The target is the FAD-binding FR-type domain of the uncharacterized FAD-binding protein C17H9.12c from Schizosaccharomyces pombe.

Target sequence: EIYAPFTVNKITELTSDASLFSLVPQSPSEHLTTLEPIAKVTIRDPSMQVQRPYTPLYLDANELKFFIRKYEEGPVSSYIHSKKEGDTIELRGPFKTTKLD

Starting nanobody, numbered sequentially along its chain: EVQLVESGGRLVRTGGSLRLSCAASGDISDVILMGWFRQAPGKEREVVAEILLALGEAWHADFVKGRFTISRDNAKNTVYLQMNSLKPEDTAVYYCAAVELRNDNDLDYHWGQGTQVTVSS

Co-folded model of the target and the binder:
Amino acid sequence: EIYAPFTVNKITELTSDASLFSLVPQSPSEHLTTLEPIAKVTIRDPSMQVQRPYTPLYLDANELKFFIRKYEEGPVSSYIHSKKEGDTIELRGPFKTTKLD
Amino acid sequence: EVQLVESGGRLVRTGGSLRLSCAASGDISDVILMGWFRQAPGKEREVVAEILLALGEAWHADFVKGRFTISRDNAKNTVYLQMNSLKPEDTAVYYCAAVELRNDNDLDYHWGQGTQVTVSS
Repeated sequence: EIYAPFTVNKITELTSDASLFSLVPQSPSEHLTTLEPIAKVTIRDPSMQVQRPYTPLYLDANELKFFIRKYEEGPVSSYIHSKKEGDTIELRGPFKTTKLD
Repeated sequence: EVQLVESGGRLVRTGGSLRLSCAASGDISDVILMGWFRQAPGKEREVVAEILLALGEAWHADFVKGRFTISRDNAKNTVYLQMNSLKPEDTAVYYCAAVELRNDNDLDYHWGQGTQVTVSS
């Protein structure tokens, strides 16, 4: 498995410390599918060499959404919350690469 | 623990309408999202619609856009799926899902037992 780049498409603030992050793949040759609800995806901050698994919300066939609460001693959650729309976040599977309709 | 009870599934004719309900109970204080999935015989379970409980923001799968609408009643801890212009390919067991945010910043999905929707020609 390798990390793939995703673009932060939309950030929806839910509380002062929790947001919904919508991520779309940067490579058009990879198509996201409906994930099993329990599938975990690993997100990393490559500059700090830290990574953490998150369970995505798969609400749309073309993007992954994550509900992430920032907390003080969470380096990956803090990294994610430092991002703005248009920024890159790297994700590692498992991904299903065929589209479900 | 989160408990979900779906209701409203039944046999309807093509072009008809149906409203599904899902009531959540138990320890639901950390449930952030509820939604509807469906599974037809021989197919994988697929997302139909989901709604953020706090903000009411909703998303619908492309194959139901314009026909199905998810909504919520937070006072009753209930979400609904209004299904219009039903087609035979909508025949499936419809499952309610609730997404709980755990203390370790991970998500748990909880599922109802399902309610059968059958759309006849």

All structures and binding effects here are computed predictions rather than bench measurements.

## Design 1: I32M, A54K, Y109W

With I32M, A54K and Y109W, predicted binding improves. In CDR1, the longer M32 keeps target F67 and also reaches L14. In CDR2, K54 lies against target L14 and T15, where alanine had no stable partner. In CDR3, W109 keeps target L57 but leaves P37. The pose shifts too, giving binder D30 a salt bridge to target R69, so no single swap earns the credit. This becomes the baseline.

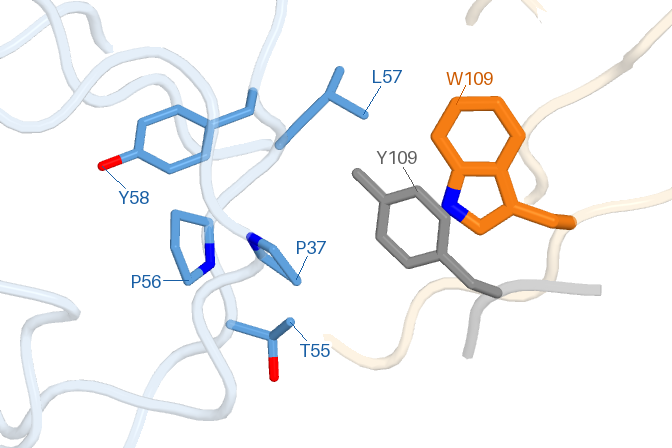
Y109W near target P37, L57 and Y58, with the old side chain gray, the new one orange and target residues blue. These views use one predicted model apiece and draw its polar contacts as dashes; the description keeps to bonds found in a majority of the models.

## Design 2: L55T, N103W, N105L

What happens to predicted binding with L55T, N103W and N105L is that it goes down. T55 in CDR2 only grazes target T12. In CDR3, the backbone hydrogen bond from position 103 moves from target R69 to Y71. Leucine at 105 cannot replace asparagine's hydrogen bonds to the target backbone at T55 and F67, a plausible cost. The baseline stays.

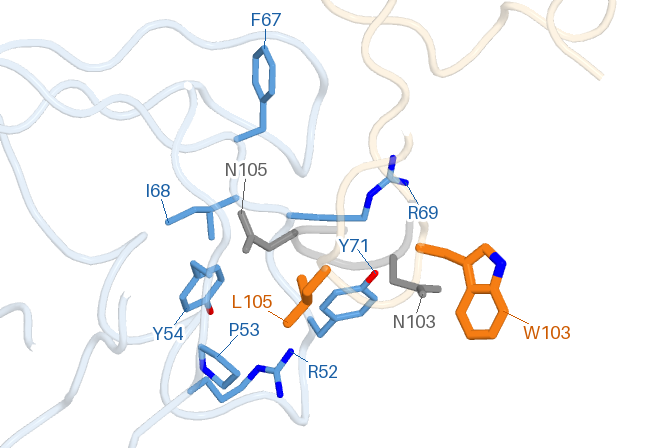
N105L and N103W near target R52, Y54, R69 and Y71.

## Design 3: M32I, R102G, D104S

Should the binder carry M32I, R102G and D104S, its affinity is expected to fall sharply. I32 loses target L14, and S104 gives up aspartate's salt bridge to target R52 and backbone pairing with R69. Position 102 makes little contact either way, though glycine may make CDR3 floppier. None is kept.

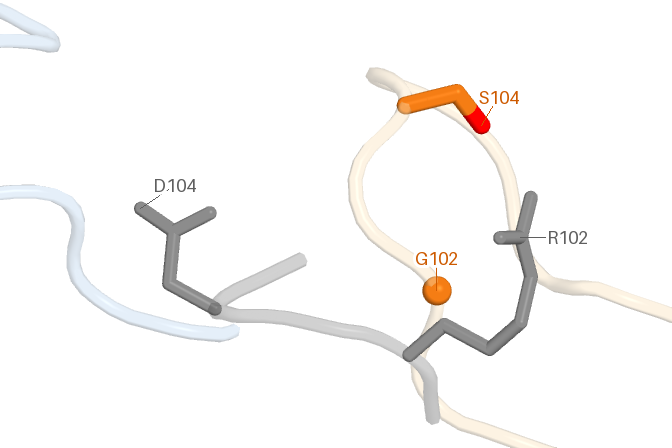
D104S and R102G, with the old binder laid onto the new pose and no target residue close enough to draw.

## Design 4: N105Q

With N105Q, the binder's modelled hold on the target loosens. Glutamine still meets target Y54 and adds I68, but the hydrogen bonds to the T55 and F67 backbone disappear. Binder N103 and D104 also lose their backbone bonds to target R69. One extra methylene seems enough to misplace the amide and disturb the loop, so N105 stays.

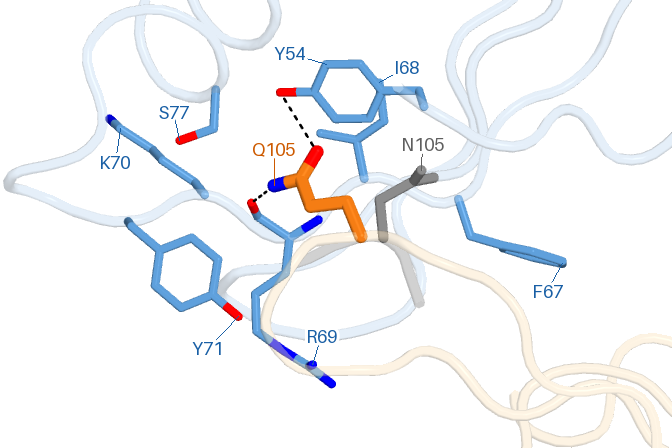
N105Q near target Y54, F67, I68 and R69.

## Design 5: L107P

Once L107P is introduced in CDR3, the nanobody becomes a weaker binder in the prediction. Proline rests on target T55 and L57, whereas leucine covered F67. Farther away, binder D30, M32 and L52 lose target R69, L14 and F67 respectively, suggesting that the rigid ring changes how the whole binder sits. L107 stays.

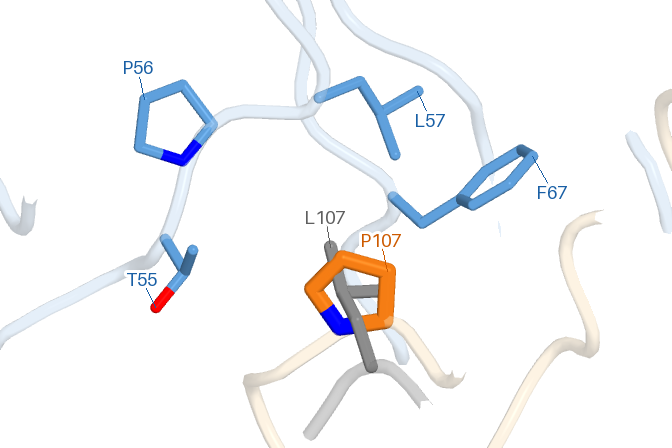
L107P near target T55, L57 and F67.

## Design 6: L55I, N103G

Taken together, L55I and N103G appear to favor predicted binding. The β-branched I55 settles against target L14, which leucine only brushed. G103 retains the backbone hydrogen bond to target R69, which needs no side chain. Either swap could be responsible, and both enter the baseline.

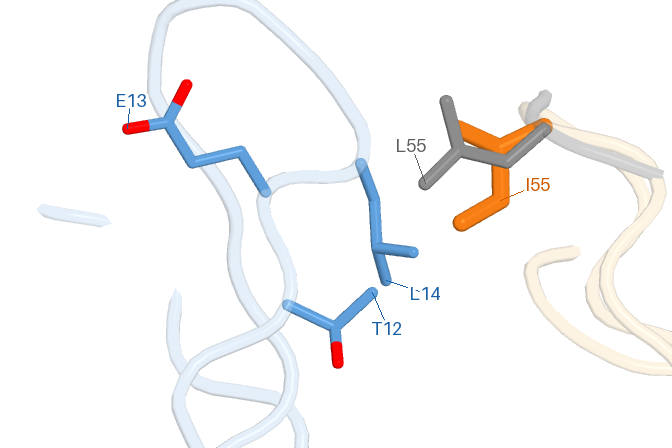
L55I beside target T12, E13 and L14.

## Design 7: E57F, R102Q

With E57F and R102Q, predicted binding holds steady. F57 in CDR2 loses glutamate's salt bridge to target K10 and finds no lasting replacement. Q102 skims target R69 much as arginine did. The bridge looks dispensable, and the baseline is unchanged.

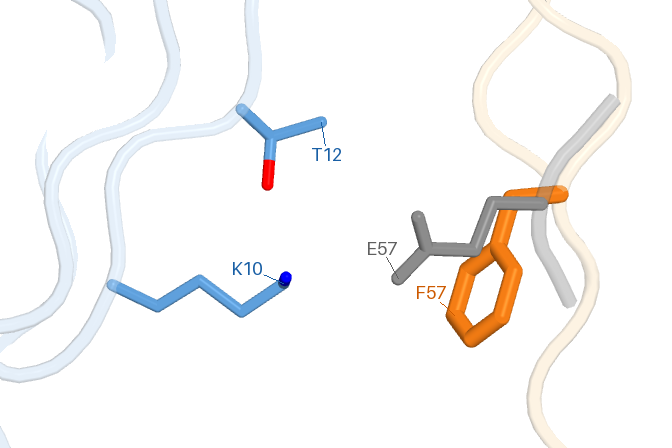
E57F near target K10 and T12.

## Design 8: L52M, N105Q, W109M

With L52M, N105Q and W109M, predicted binding goes down steeply. L52 in CDR2 spans target L14, L20 and F67, while methionine keeps only L20. M109 loses the indole's contacts with target L57 and Y58. Q105 gains a hydrogen bond to target R52, but was already unfavorable alone. Lost nonpolar coverage probably adds to that cost, and all are dropped.

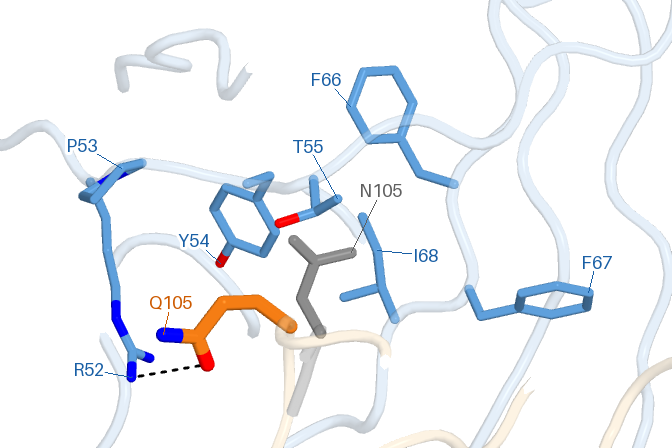
N105Q near target R52, Y54, T55 and F67.

## Design 9: E57R

Should the binder carry E57R, its affinity is expected to hold steady. A salt bridge to target K10 becomes a close pair of positive charges without an evident penalty, perhaps because these flexible side chains can turn toward water. The baseline keeps E57.

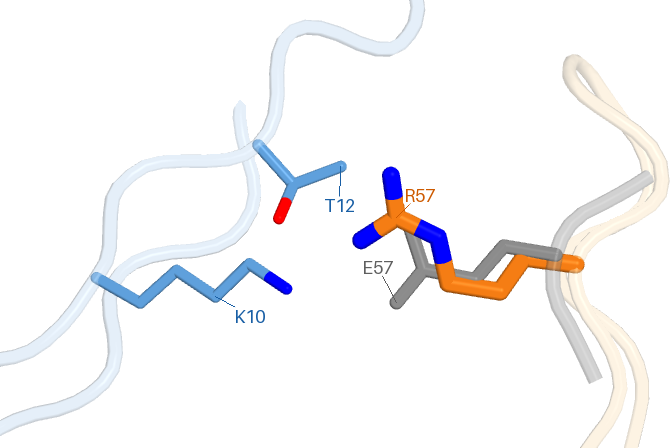
E57R near target K10 and T12.

## Design 10: L52Y, I55M, D104N

With L52Y, I55M and D104N, the computed hold on the target loosens greatly. Y52 gains a hydrogen bond to target K65 but loses L14, and M55 moves from target L14 to T12. Neutral N104 keeps the backbone pairing with target R69 and trades the R52 salt bridge for hydrogen bonds. The new polar contacts apparently cannot offset the losses. The baseline stands.

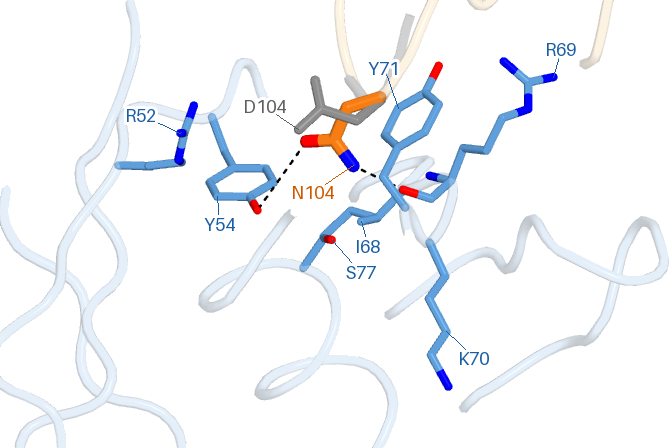
D104N near target R52, Y54 and R69.

## Design 11: M32I, L52V

Once M32I and L52V are introduced, the nanobody is predicted to be a much weaker binder. Both shorter side chains keep target F67 but lose L14, and V52 also loses target L20. Since both remain hydrophobic, reach and shape seem to matter on this strand surface. Neither is kept.

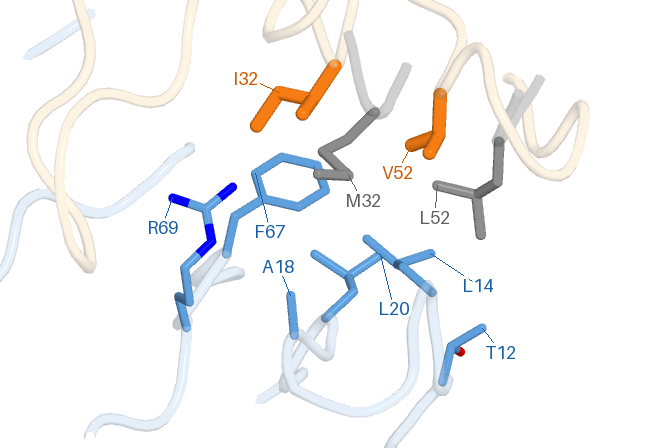
L52V and M32I near target L14, L20 and F67.

## Design 12: G103R

Taken on its own, G103R appears to favor modelled binding. Its backbone hydrogen bond moves from target R69 to Y71, while binder R102 and N105 pick up hydrogen bonds to target R69. Binder D104 loses its salt bridge to target R52 and its backbone pairing with R69, so neither is essential. The gain may come from a resettled loop, as the arginine forms no salt bridge itself. R103 joins the baseline.

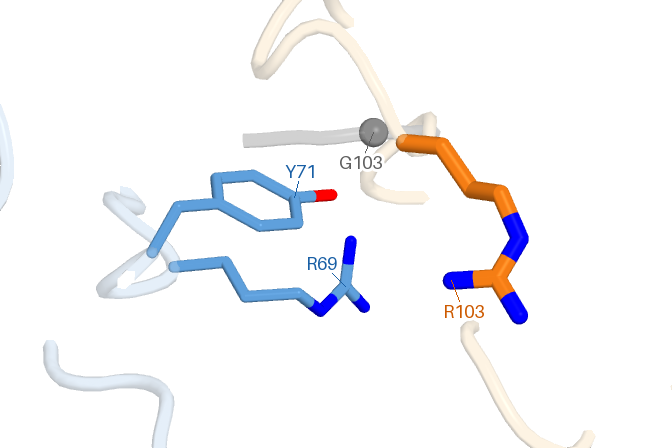
G103R beside target R69 and Y71.

## Design 13: L101Q, R103M

With L101Q and R103M, predicted binding weakens markedly. L101 in CDR3 lies across target F67 and R69, whereas polar glutamine engages only F67. Binder positions 101 and 102 lose their backbone bonds to target R69, and position 103 its bond to target Y71. This stretch of loop seems to lose its anchoring. The baseline stays.

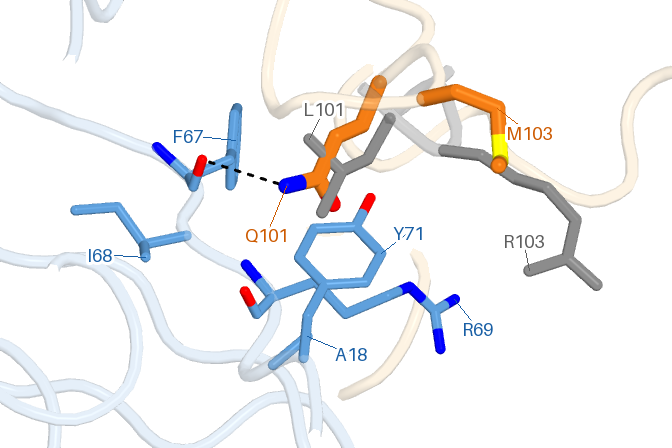
L101Q and R103M near target F67, R69 and Y71.

## Design 14: M32L, I55T, W109Y

What happens to computed binding with M32L, I55T and W109Y is that it goes down. L32 preserves contact with target L14 and F67, but T55 loses target L14. The smaller Y109 only grazes target L57 and leaves Y58, which binder E50 also releases. Uncovering that target loop is a plausible cause, though it is not isolated. None is carried forward.

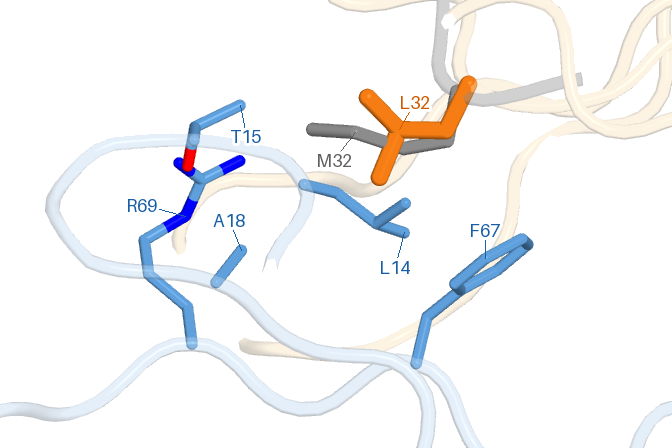
M32L near target L14, T15 and F67.

## Design 15: D30I, L52Y, R103S

Should the binder carry D30I, L52Y and R103S, its affinity is predicted to fall. I30 in CDR1 cannot form aspartate's salt bridge to target R69. Binder Y52 again misses target L14, as now does binder M32. S103 keeps the backbone bond to target Y71, so the visible losses lie in the other loops. The baseline stands.

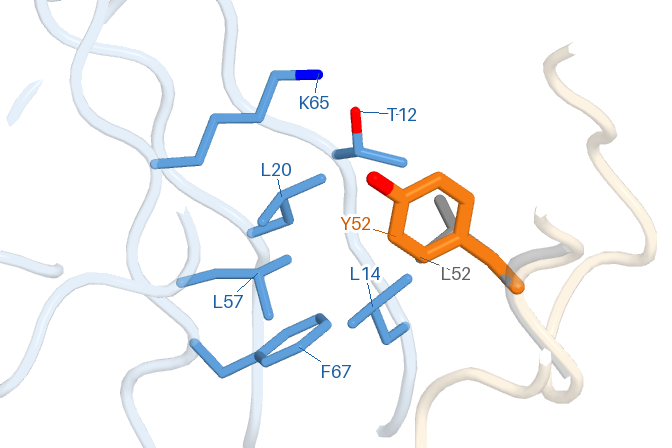
L52Y near target L14, L20, K65 and F67.

## Design 16: D30E, I55H, N105F

With D30E, I55H and N105F, the predicted hold loosens greatly. E30 preserves the bridge to target R69, but binder H55, L52 and K54 all lose target L14. F105 turns to target R52 and Y71, abandoning Y54, I68 and the hydrogen bond to the R69 backbone. A bulky ring seems a poor substitute for the small amide. All are dropped.

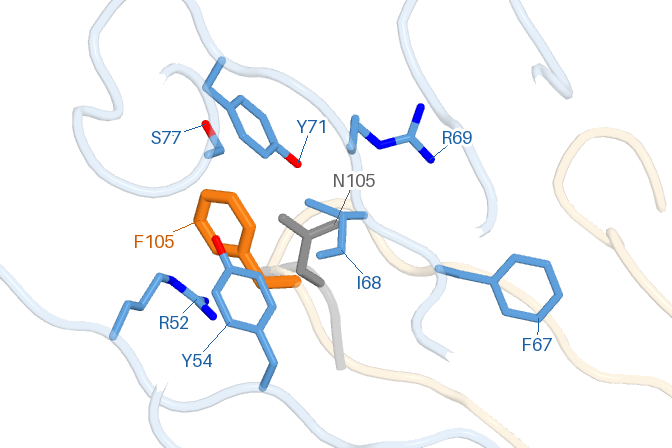
N105F near target R52, Y54, R69 and Y71.

## Design 17: M32E, R103I

Once M32E and R103I are introduced, the nanobody becomes a far weaker binder in the model. E32 forms a salt bridge to target R69, but binder D30 loses its own, and binder positions 32 and 54 leave target L14. I103 touches target Y71 without the backbone bond. A charge at 32 probably suits the nonpolar patch poorly. Neither is kept.

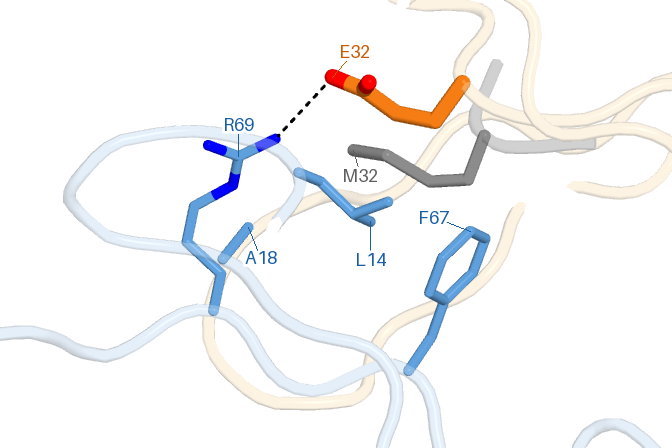
M32E near target L14, F67 and R69.

## Design 18: K54P

Taken on its own, K54P appears neutral for predicted binding. Proline meets target L14 and T15 as lysine did, suggesting that carbon contact matters more here than charge. Binder R102 loses its backbone bond to target R69 at no evident cost. K54 stays.

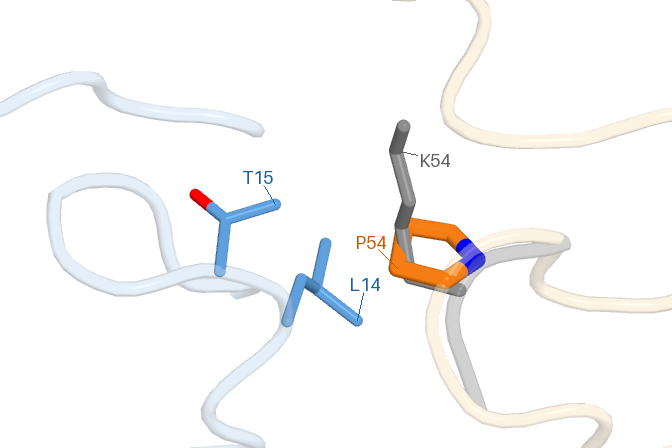
K54P beside target L14 and T15.

## Design 19: I55N

With I55N, predicted binding holds steady. Asparagine leaves target L14 and only brushes T12, and binder L52 also loses target L14. These losses do not explain the neutral outcome, and they caution against blaming earlier declines on any one L14 contact. I55 stays.

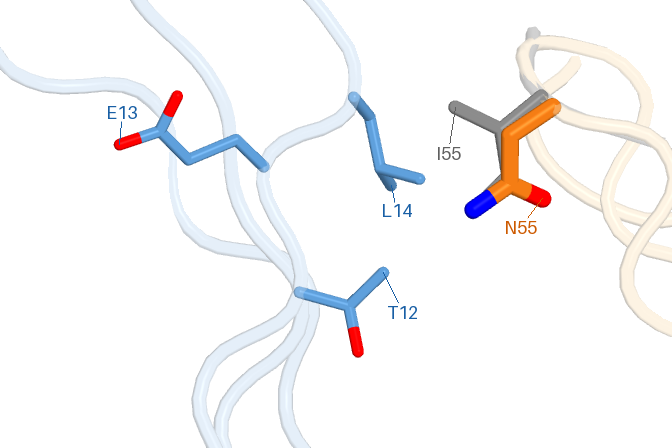
I55N near target T12, E13 and L14.

## Overall ranking

Design 12 ranks best, with far better predicted binding than the start and a confidently modelled interface. It differs from the start by I32M, A54K, L55I, N103R and Y109W.

Final sequence: EVQLVESGGRLVRTGGSLRLSCAASGDISDVMLMGWFRQAPGKEREVVAEILLKIGEAWHADFVKGRFTISRDNAKNTVYLQMNSLKPEDTAVYYCAAVELRRDNDLDWHWGQGTQVTVSS

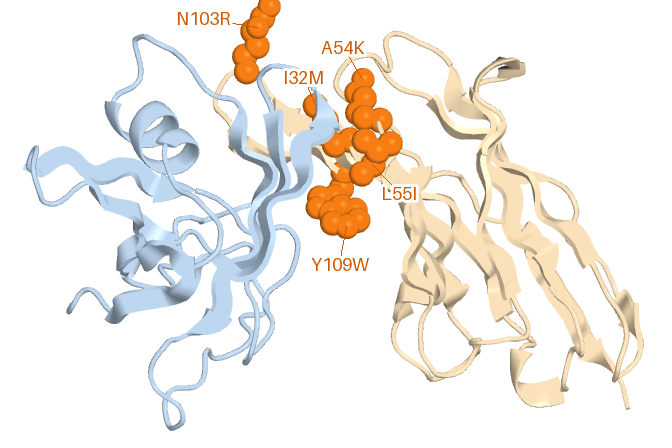
The final complex, with the target pale blue, the binder pale orange and side chains that differ from the start as orange spheres.

## What the target wants

The predictions favor broad nonpolar coverage of target F67, L14, L20, L57 and Y58. Binder M32, L33, L52, V99, L101 and L107 surround target F67, while binder W109 covers target L57 and Y58. The preferred side chains are a long hydrophobe at 32, leucine at 52, 101 and 107, and a large aromatic at 109, although most of this evidence comes from combined swaps.

They also favor a CDR3 that hydrogen-bonds along target R69 and Y71, with arginine at 103 and the short amide of asparagine at 105. The best design keeps aspartate at 104, replaced only in unfavorable combinations, and at 30 and 106, opposite target R69 and K40.

Binder positions 54, 55 and 57 tolerate the single swaps tried. The predictions argue directly against glutamine at 105 and proline at 107. Less directly, they disfavor β-branched or charged residues at 32, replacing leucine at 52, a polar residue at 101, hydrophobes at 105 and smaller side chains at 109.